The target is the methyltransferase FkbM domain-containing protein from Alphaproteobacteria, and the binder is a nanobody.

Target sequence: MIKSFKEKYIKNLFFYHIYRYFKYKFRFFKSYGATGEDVLINKIFRKNNGFYVDVGALHPINGSLTYNLYKRGWVGINFDIIDENIRLLKLFRKYDQSINIAISSSSGKVNSYIFHPGSGLNTLEKKWADKWALNLKKNYLTKKVKKTTLTNILNKLKVNNHFDLLNIDVEGHEYEVLNGLDLKKFRPRIITVEIHVGKTEAIFKTSVFKYLKKNNYELISHYFHTSFFKAEEFIITEI

Starting binder sequence: DVQLQASGGGSVQAGGSLRLSCVASQNVFDTFLMGWYRQVPGSQRERVALIIGDQKVYAGSVEGRFTISRDNAKNSIYLQMNNLKPEDSAVYYCRALANDDYWGQGTQVTVSS

Modelled complex:
Amino acid sequence: MIKSFKEKYIKNLFFYHIYRYFKYKFRFFKSYGATGEDVLINKIFRKNNGFYVDVGALHPINGSLTYNLYKRGWVGINFDIIDENIRLLKLFRKYDQSINIAISSSSGKVNSYIFHPGSGLNTLEKKWADKWALNLKKNYLTKKVKKTTLTNILNKLKVNNHFDLLNIDVEGHEYEVLNGLDLKKFRPRIITVEIHVGKTEAIFKTSVFKYLKKNNYELISHYFHTSFFKAEEFIITEI
Amino acid sequence: DVQLQASGGGSVQAGGSLRLSCVASQNVFDTFLMGWYRQVPGSQRERVALIIGDQKVYAGSVEGRFTISRDNAKNSIYLQMNNLKPEDSAVYYCRALANDDYWGQGTQVTVSS
């Protein structure tokens, strides 16, 4: 009786620990982002059916900060300067609208520097293109592309002022994208923006940080090259 | 204060048709995103048929059978549902993402075999 009782207790405790082992061993978060930034975005936004704007979308799945949201019923707008990238987004992200246009601080035309259609190195910034061409021993082509501001195109498309996520990853053109957005009218709850600095402290000296701070956005995280800014009026619900 | 009123649900035999209507109390369908979602109890609300910018987009399970339309003069959107299947049974919700995110109260669609 005492031995049988101990064995039952030990077996119950053993199965509990086996259950916990497998529960935690197979607990993982699926990420499609280059370095897992989309996992944090998923933690910030618990709701389904949100709305995003993705500037420099590149690919529908690989390296996407929005694909996990898309699978949760979110929809949005994708901008990219490469027509092939936009066609791929339309094919695999059919609930999004995807637009082949450059986003900048003004309307008109601008030079683009294109390594190849699927490259993450394509940019509107000649200095960036020259740097990567030298460092990676690669060539680029120069092509003029149409540009507009986020303010102009979001107004034309009648996008709501208080959408959830704005992602900006345009290889050195981030300030010009932000400068073309009327942040008094359009108040995305979270702005994710790529900021390349040698030391993390240098973020506070960038024109991107100063502009967002001036417009009542708070830096809440910097992870690898991605900075997370929150509108001061937005309250993140407890995780 | 904007309200969306969904109607036109009901019971129908498989292969039948229904037409859902959603009427807004104000002009909120002149916007980037509007359309129809559905929900089966215990599941997440799923996209069915959307108007996104100037394009109509359908879930794969309803493409070719359902048609979304908009009438801005009547502040209304519609969902024509043809060749209905039992798996189409759900509560159908209309949505308009305008200055705010507006949802209708839902209308039940029940398809019997």

The binding outcomes below are read from interfaces in predicted structures, so both the structures and the outcomes are computed, not measured.

## Trial 1: I52V

With I52V, the binder is predicted to hold the target more firmly, by a plain margin, and V52 enters the template. Position 52 is in CDR2 of the binder (residues are counted straight along each chain, not by an antibody scheme). In the starting design, I52 leans on the target's Y95. The shorter V52 sits against the target's V75 instead. Both side chains are nonpolar, so the edit trims size and keeps the character. The contacts show a change of neighbor, but they don't say why the new one should be better.

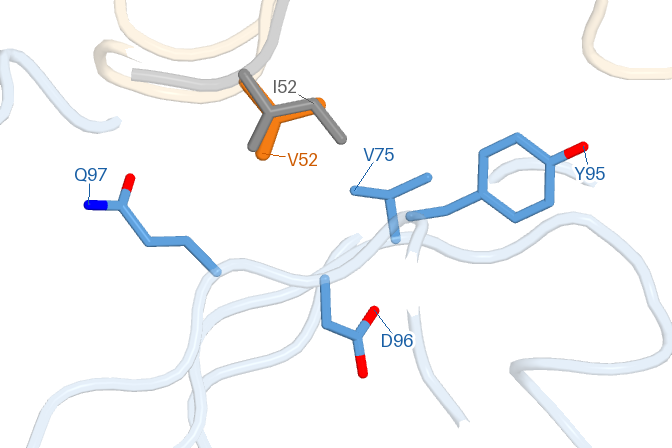
Close-up of I52V, with the old side chain in gray, the new one in orange and the target's V75, Y95, D96 and Q97 in blue. In every panel, a dashed line is a polar contact in that particular model; the text counts only contacts that most of the models share.

## Trial 2: V52L

The V52L variant is predicted to keep the affinity of the running best, so the template stays as it is, with V52. The edit returns to the same CDR2 position and makes the side chain longer again. V52 rests on the target's V75, while L52 reaches the target's D96 and leaves V75. One contact is exchanged for another. A likely reading is that this spot accepts aliphatic side chains of slightly different length, at least in this template.

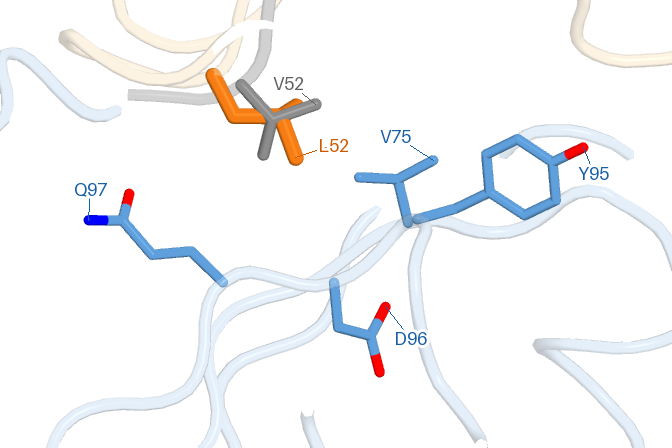
Close-up of V52L beside the target's V75, Y95, D96 and Q97.

## Trial 3: Y58A

Predicted binding to the target, given Y58A, rises plainly, and A58 joins V52 in the template. Position 58 is near the end of CDR2. Y58 has a large aromatic side chain with a hydroxyl group, yet its one listed contact is a hydrogen bond from its backbone to the target's K94. Alanine removes nearly all of the side chain and keeps that bond, because the bond never depended on the side chain. The tyrosine ring therefore seems to add little here. Why removing it should help, and not just do no harm, is not visible in the contacts.

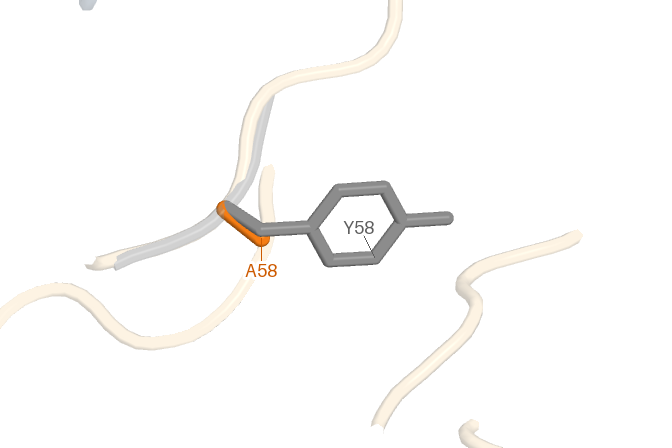
Close-up of Y58A, where no target residue lies close enough to be drawn.

## Trial 4: V28T

Looking at V28T, the predicted binding verdict is unfavorable, by a plain margin, and the template keeps V28. This residue is in CDR1. Neither V28 nor T28 has a lasting contact with the target, and no other contact is seen to change. The edit swaps a nonpolar side chain for a polar one of similar size. The contacts leave the result unexplained, a reminder that a residue away from the interface can still matter to a prediction.

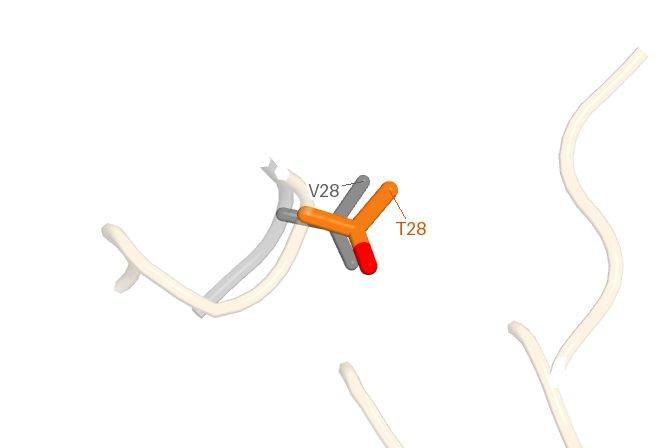
Close-up of V28T, where no target residue lies close enough to be drawn.

## Trial 5: L97K

With L97K, the binder is predicted to hold the target much less firmly, and the template keeps L97. Position 97 is in CDR3, where the leucine touches the target's F51 and N160. K97 still touches F51 but loses N160. In CDR1, the hydrogen bond from the side chain of T31 to the backbone of the target's K158 disappears as well. The probable reason is polarity: a charged lysine is a poor partner for the nonpolar ring of F51.

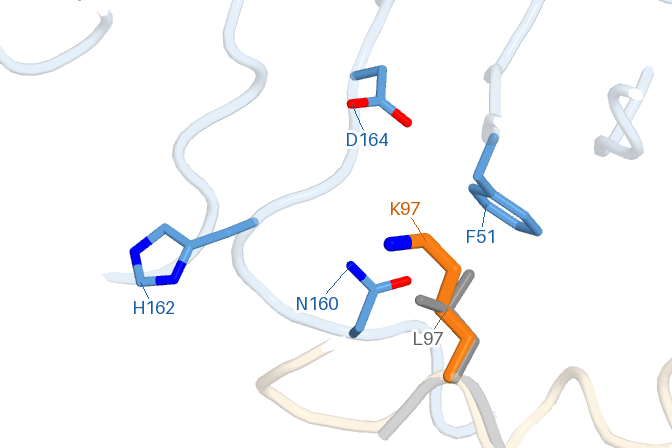
Close-up of L97K beside the target's F51, N160, H162 and D164.

## Trial 6: G53L

The G53L variant is predicted to lose a large share of its affinity for the target, so G53 stays in the template. G53, in CDR2, has only a slight contact with the target's Q97. L53 lies firmly against Q97 and L157, and its neighbor V52 gains both a backbone hydrogen bond to Q97 and contact with it. The cost appears in CDR1, where D30 no longer rests on the target's K158 and F32 loses its backbone-to-backbone hydrogen bond with that residue. Perhaps the added bulk disturbs the fit of CDR1. New contacts are no gain if they displace better ones.

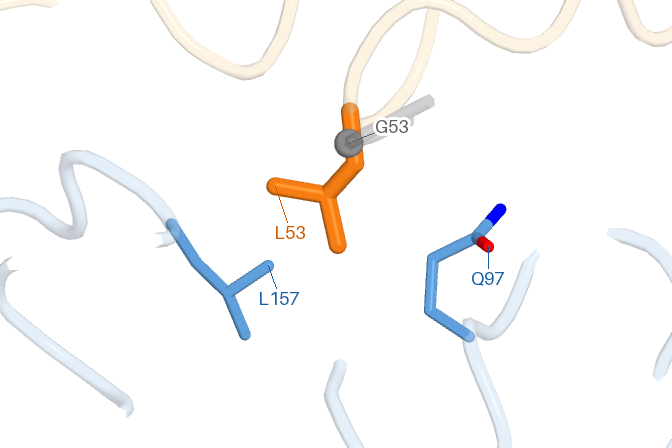
Close-up of G53L beside the target's Q97 and L157.

## Trial 7: D30L + T31N + A98K

Predicted binding to the target, given D30L + T31N + A98K, drops sharply, and none of the three edits is carried forward. In the template, D30 of CDR1 touches the target's K158 and forms a salt bridge with it. T31, beside it, hydrogen-bonds through its side chain to the K158 backbone. A98, in CDR3, only grazes the target's N160. The variant's placement on the target is too uncertain for its new contacts to be read. Leucine has no charge and cannot keep the salt bridge, which may be part of the loss, but the trial cannot separate the three edits.

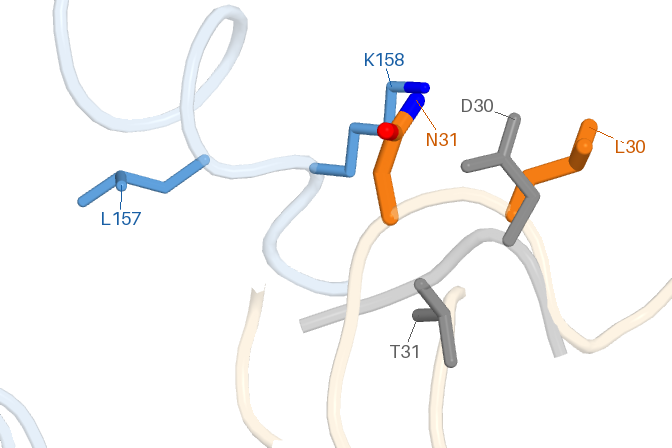
Close-up of D30L and T31N, with the variant laid onto the earlier design's pose, beside the target's L157 and K158.

## Trial 8: F32Y + G53S + R95L

Looking at F32Y + G53S + R95L, the predicted binding verdict is strongly unfavorable, and the template is unchanged. In CDR1, Y32 keeps most of the contacts of F32 and adds a side-chain hydrogen bond to the backbone of the target's G76, but it leaves Q97. In CDR2, S53 gains a hydrogen bond to Q97. In CDR3, R95 had touched the target's N49 and hydrogen-bonded to its backbone; L95 loses that bond and nearly all of the contact. Elsewhere, T31 loses its bond to the K158 backbone, V52 leaves V75 and L97 leaves N160. Leucine's inability to replace arginine's hydrogen bond is a plausible contributor, though no edit here is tested alone.

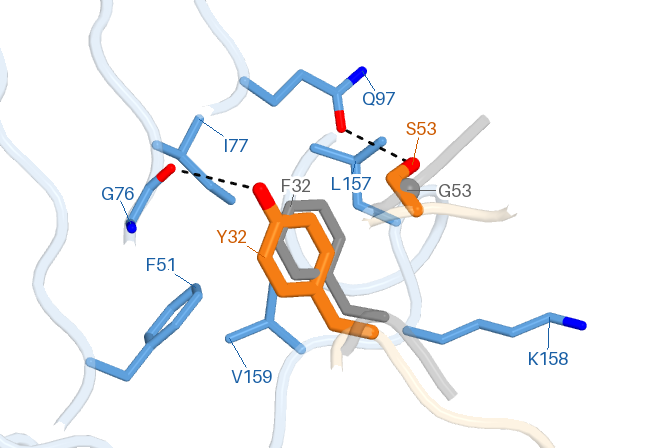
Close-up of F32Y and G53S beside the target's F51, G76, I77, Q97, L157, K158 and V159.

## Trial 9: L97W

With L97W, the binder is predicted to hold the target much less firmly, and L97 remains in the template. The leucine sits in CDR3 against the target's F51 and N160. Tryptophan is also largely nonpolar, but it is far larger, and the model finds no dependable placement for the variant. Its contacts therefore can't be compared with the old ones. Excess size is the likeliest problem, since the change keeps much of the nonpolar character.

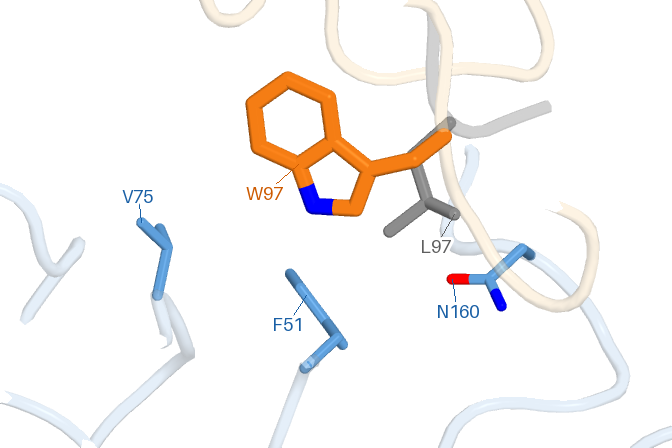
Close-up of L97W, with the variant laid onto the earlier design's pose, beside the target's F51, V75 and N160.

## Trial 10: M34V + V52L + K56P

The M34V + V52L + K56P variant is predicted to gain affinity for the target, by a plain margin, and all three edits enter the template beside A58. L52 now touches the target's V75, D96 and Q97, where V52 touched V75 alone. Positions 34, in CDR1, and 56, in CDR2, have no lasting contact with the target before or after. Nearby, R47 reaches Y70, L50 reaches V75 and the backbone of V48 bonds to Y95, while the backbone bond from A58 to K94 is lost. The wider nonpolar contact of L52 may help, but V52L alone left an earlier template level, so the gain belongs to the set and not to any one edit.

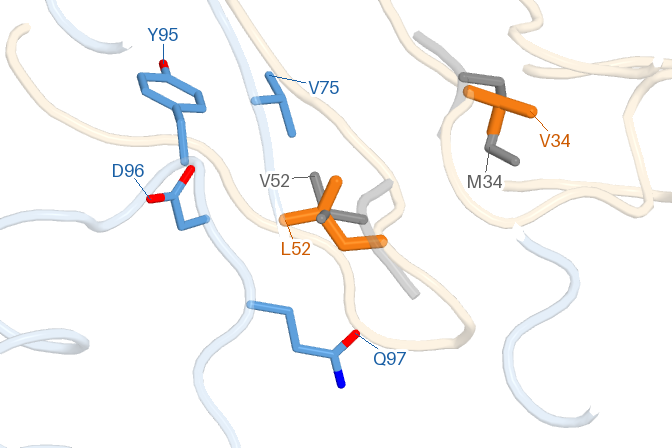
Close-up of M34V and V52L beside the target's V75, Y95, D96 and Q97.

## Trial 11: F32D

Predicted binding to the target, given F32D, drops sharply, and the template keeps F32. This CDR1 phenylalanine sits among the target's F51, I77, Q97, L157 and V159, and shares a backbone-to-backbone hydrogen bond with K158. D32 hydrogen-bonds to Q97 and keeps L157 and V159, but it loses F51 and I77, and its backbone bond moves to L157. R47, V48 and L50 also lose the contacts that arrived in trial 10. A negative charge probably suits this largely nonpolar patch badly, and one new hydrogen bond does not make up for it.

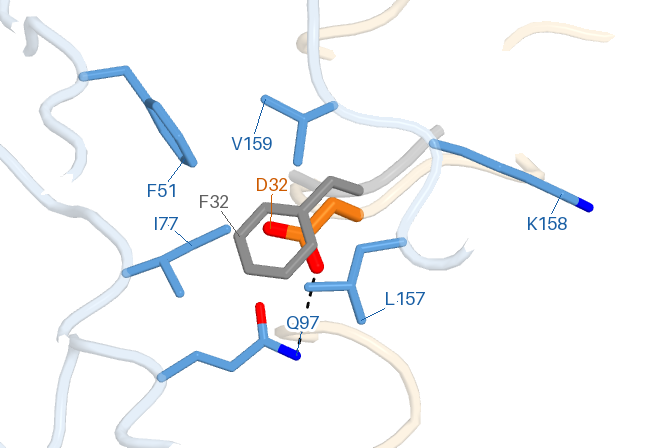
Close-up of F32D beside the target's F51, I77, Q97, L157, K158 and V159.

## Trial 12: F32V

Looking at F32V, the predicted binding verdict is unfavorable, plainly but not drastically, and F32 stays. V32 still touches the target's F51, L157 and V159, adds contact with K158 and keeps the backbone bond there. It no longer reaches I77 or Q97. The same contacts of R47, V48 and L50 disappear as in trial 11. Valine is nonpolar, which suits the patch, but it is smaller and has no ring, so it probably fills the space less well.

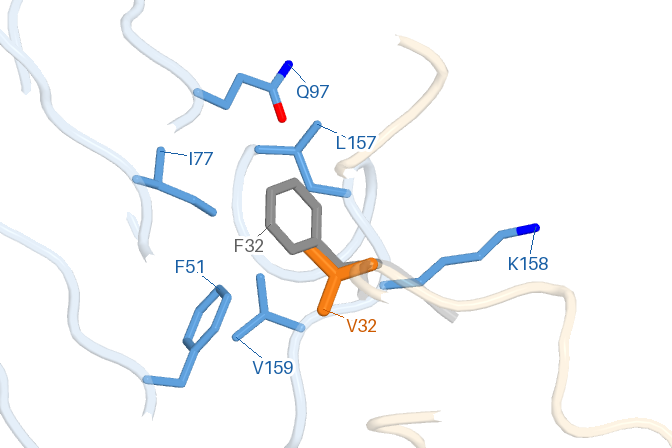
Close-up of F32V beside the target's F51, I77, Q97, L157, K158 and V159.

## Trial 13: L52N

With L52N, the binder is predicted to hold the target less firmly, by a plain margin, and the template keeps L52. In CDR2, L52 lies across the target's V75, D96 and Q97. N52 gives up all three and gains a side-chain hydrogen bond to the backbone of Y95. Around it, V48 loses its bond to Y95, L50 leaves V75 and A59 leaves K94, though A58 regains its backbone bond to K94. The likely reason is polarity: asparagine trades nonpolar contact for a single hydrogen bond.

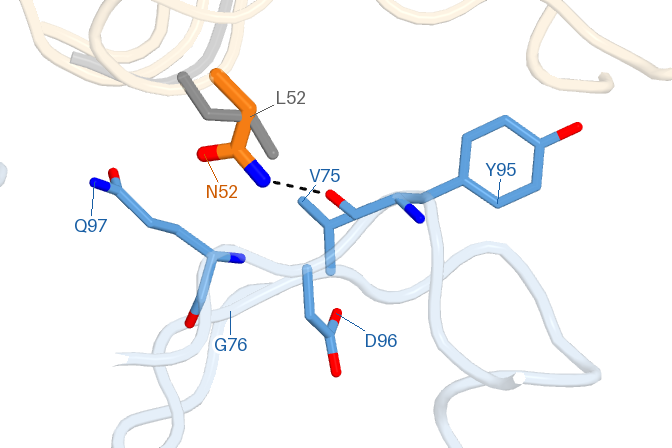
Close-up of L52N beside the target's V75, G76, Y95, D96 and Q97.

## Trial 14: L33V + V57L + L97P

The L33V + V57L + L97P variant is predicted to lose much of its affinity for the target, and the template is unchanged. In CDR1, V33 keeps the target's F51 but loses V75. In CDR2, L57 keeps Y95 but loses K94. In CDR3, P97 gives up the side-chain contacts with F51 and N160 and has only a backbone hydrogen bond to N160. R47, in the framework, loses its side-chain bonds to the backbones of Y70 and W74. The lost nonpolar contact with F51 may contribute, but the edits came together and their shares are unknown.

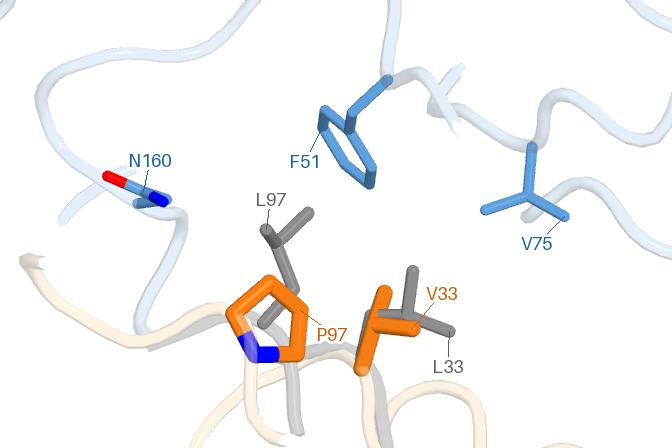
Close-up of L33V and L97P beside the target's F51, V75 and N160.

## Trial 15: R95K

Predicted binding to the target, given R95K, drops sharply, and R95 stays. K95 keeps the positive charge and the side-chain hydrogen bond to the backbone of the target's N49, but it no longer rests against N49. R47, V48 and L50 again lose their contacts with Y70, Y95 and V75. Charge and one hydrogen bond are evidently not enough in this prediction. Arginine's larger end group probably matters too.

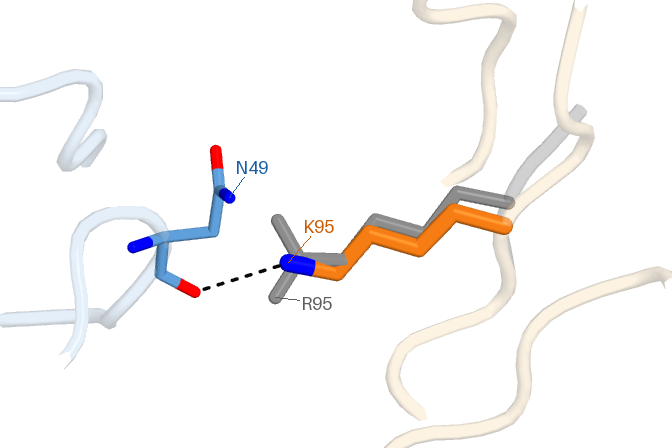
Close-up of R95K beside the target's N49.

## Trial 16: L97I

Looking at L97I, the predicted binding verdict is unfavorable, by a plain margin, and L97 stays. I97 touches the same two target residues as the leucine, F51 and N160. The differences lie elsewhere: R47, V48 and L50 lose the same contacts as in trial 15, while L52 gains Y95 and A58 regains its bond to K94. Isoleucine matches leucine in size and polarity, so the contacts at 97 don't explain the loss. The different branching of the side chain may be involved.

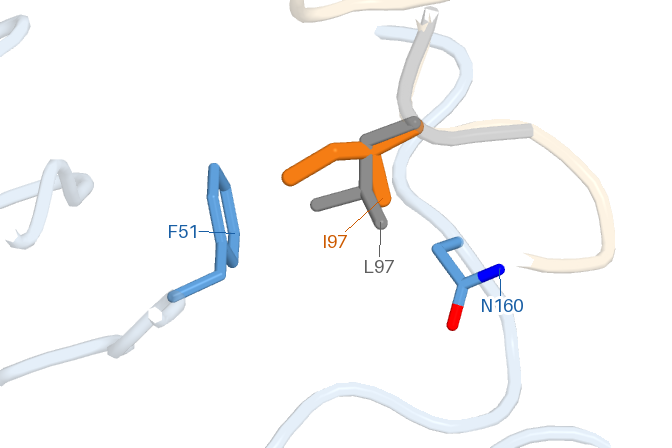
Close-up of L97I beside the target's F51 and N160.

## Trial 17: F32H

With F32H, the binder is predicted to hold the target much less firmly, and the template keeps F32. H32 still touches the target's F51, I77, Q97 and V159 and keeps the backbone bond with K158, but it loses L157. Histidine also has an aromatic ring, but a smaller and more polar one. That polarity is probably a poor match for the nonpolar residues around it.

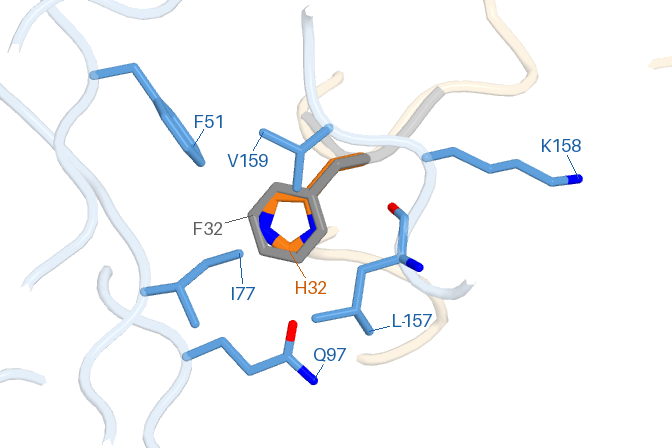
Close-up of F32H beside the target's F51, I77, Q97, L157, K158 and V159.

## The best design and what the target wants

The overall best is the template set in trial 10. It differs from the start by M34V, I52L, K56P and Y58A, and its predicted binding is far better.

Final binder sequence: DVQLQASGGGSVQAGGSLRLSCVASQNVFDTFLVGWYRQVPGSQRERVALILGDQPVAAGSVEGRFTISRDNAKNSIYLQMNNLKPEDSAVYYCRALANDDYWGQGTQVTVSS

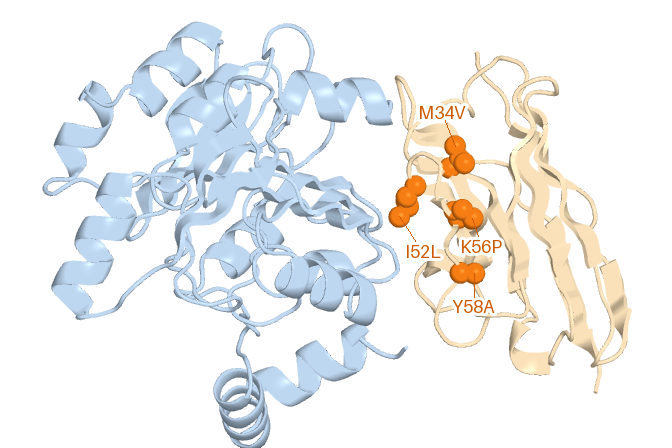
The whole final complex, with the target in pale blue, the binder in pale orange and the side chains that differ from the start as orange spheres.

The predictions favor a nonpolar core. Position 32 wants phenylalanine against the target's F51, I77, L157 and V159: valine is worse, and histidine and aspartate are much worse. Tyrosine was tried only alongside other edits, so it remains open. Position 97 wants leucine against F51 and N160. Lysine and tryptophan fare far worse there, and even isoleucine falls short.

Position 52 favors an aliphatic side chain near V75, and asparagine is worse. Position 95 wants arginine at N49, since lysine alone is a large step down. Position 53 is best left as glycine, at least in preference to leucine. Position 58 does better with alanine than with tyrosine.

D30 and T31 meet K158 through a salt bridge and a hydrogen bond, and R47 bonds to the backbones of Y70 and W74. These look worth keeping, but no trial tests any of them alone. What to avoid is clearer: charge or added polarity in the nonpolar patch, bulk at positions 53 and 97, and the assumption that a new hydrogen bond repays lost nonpolar contact.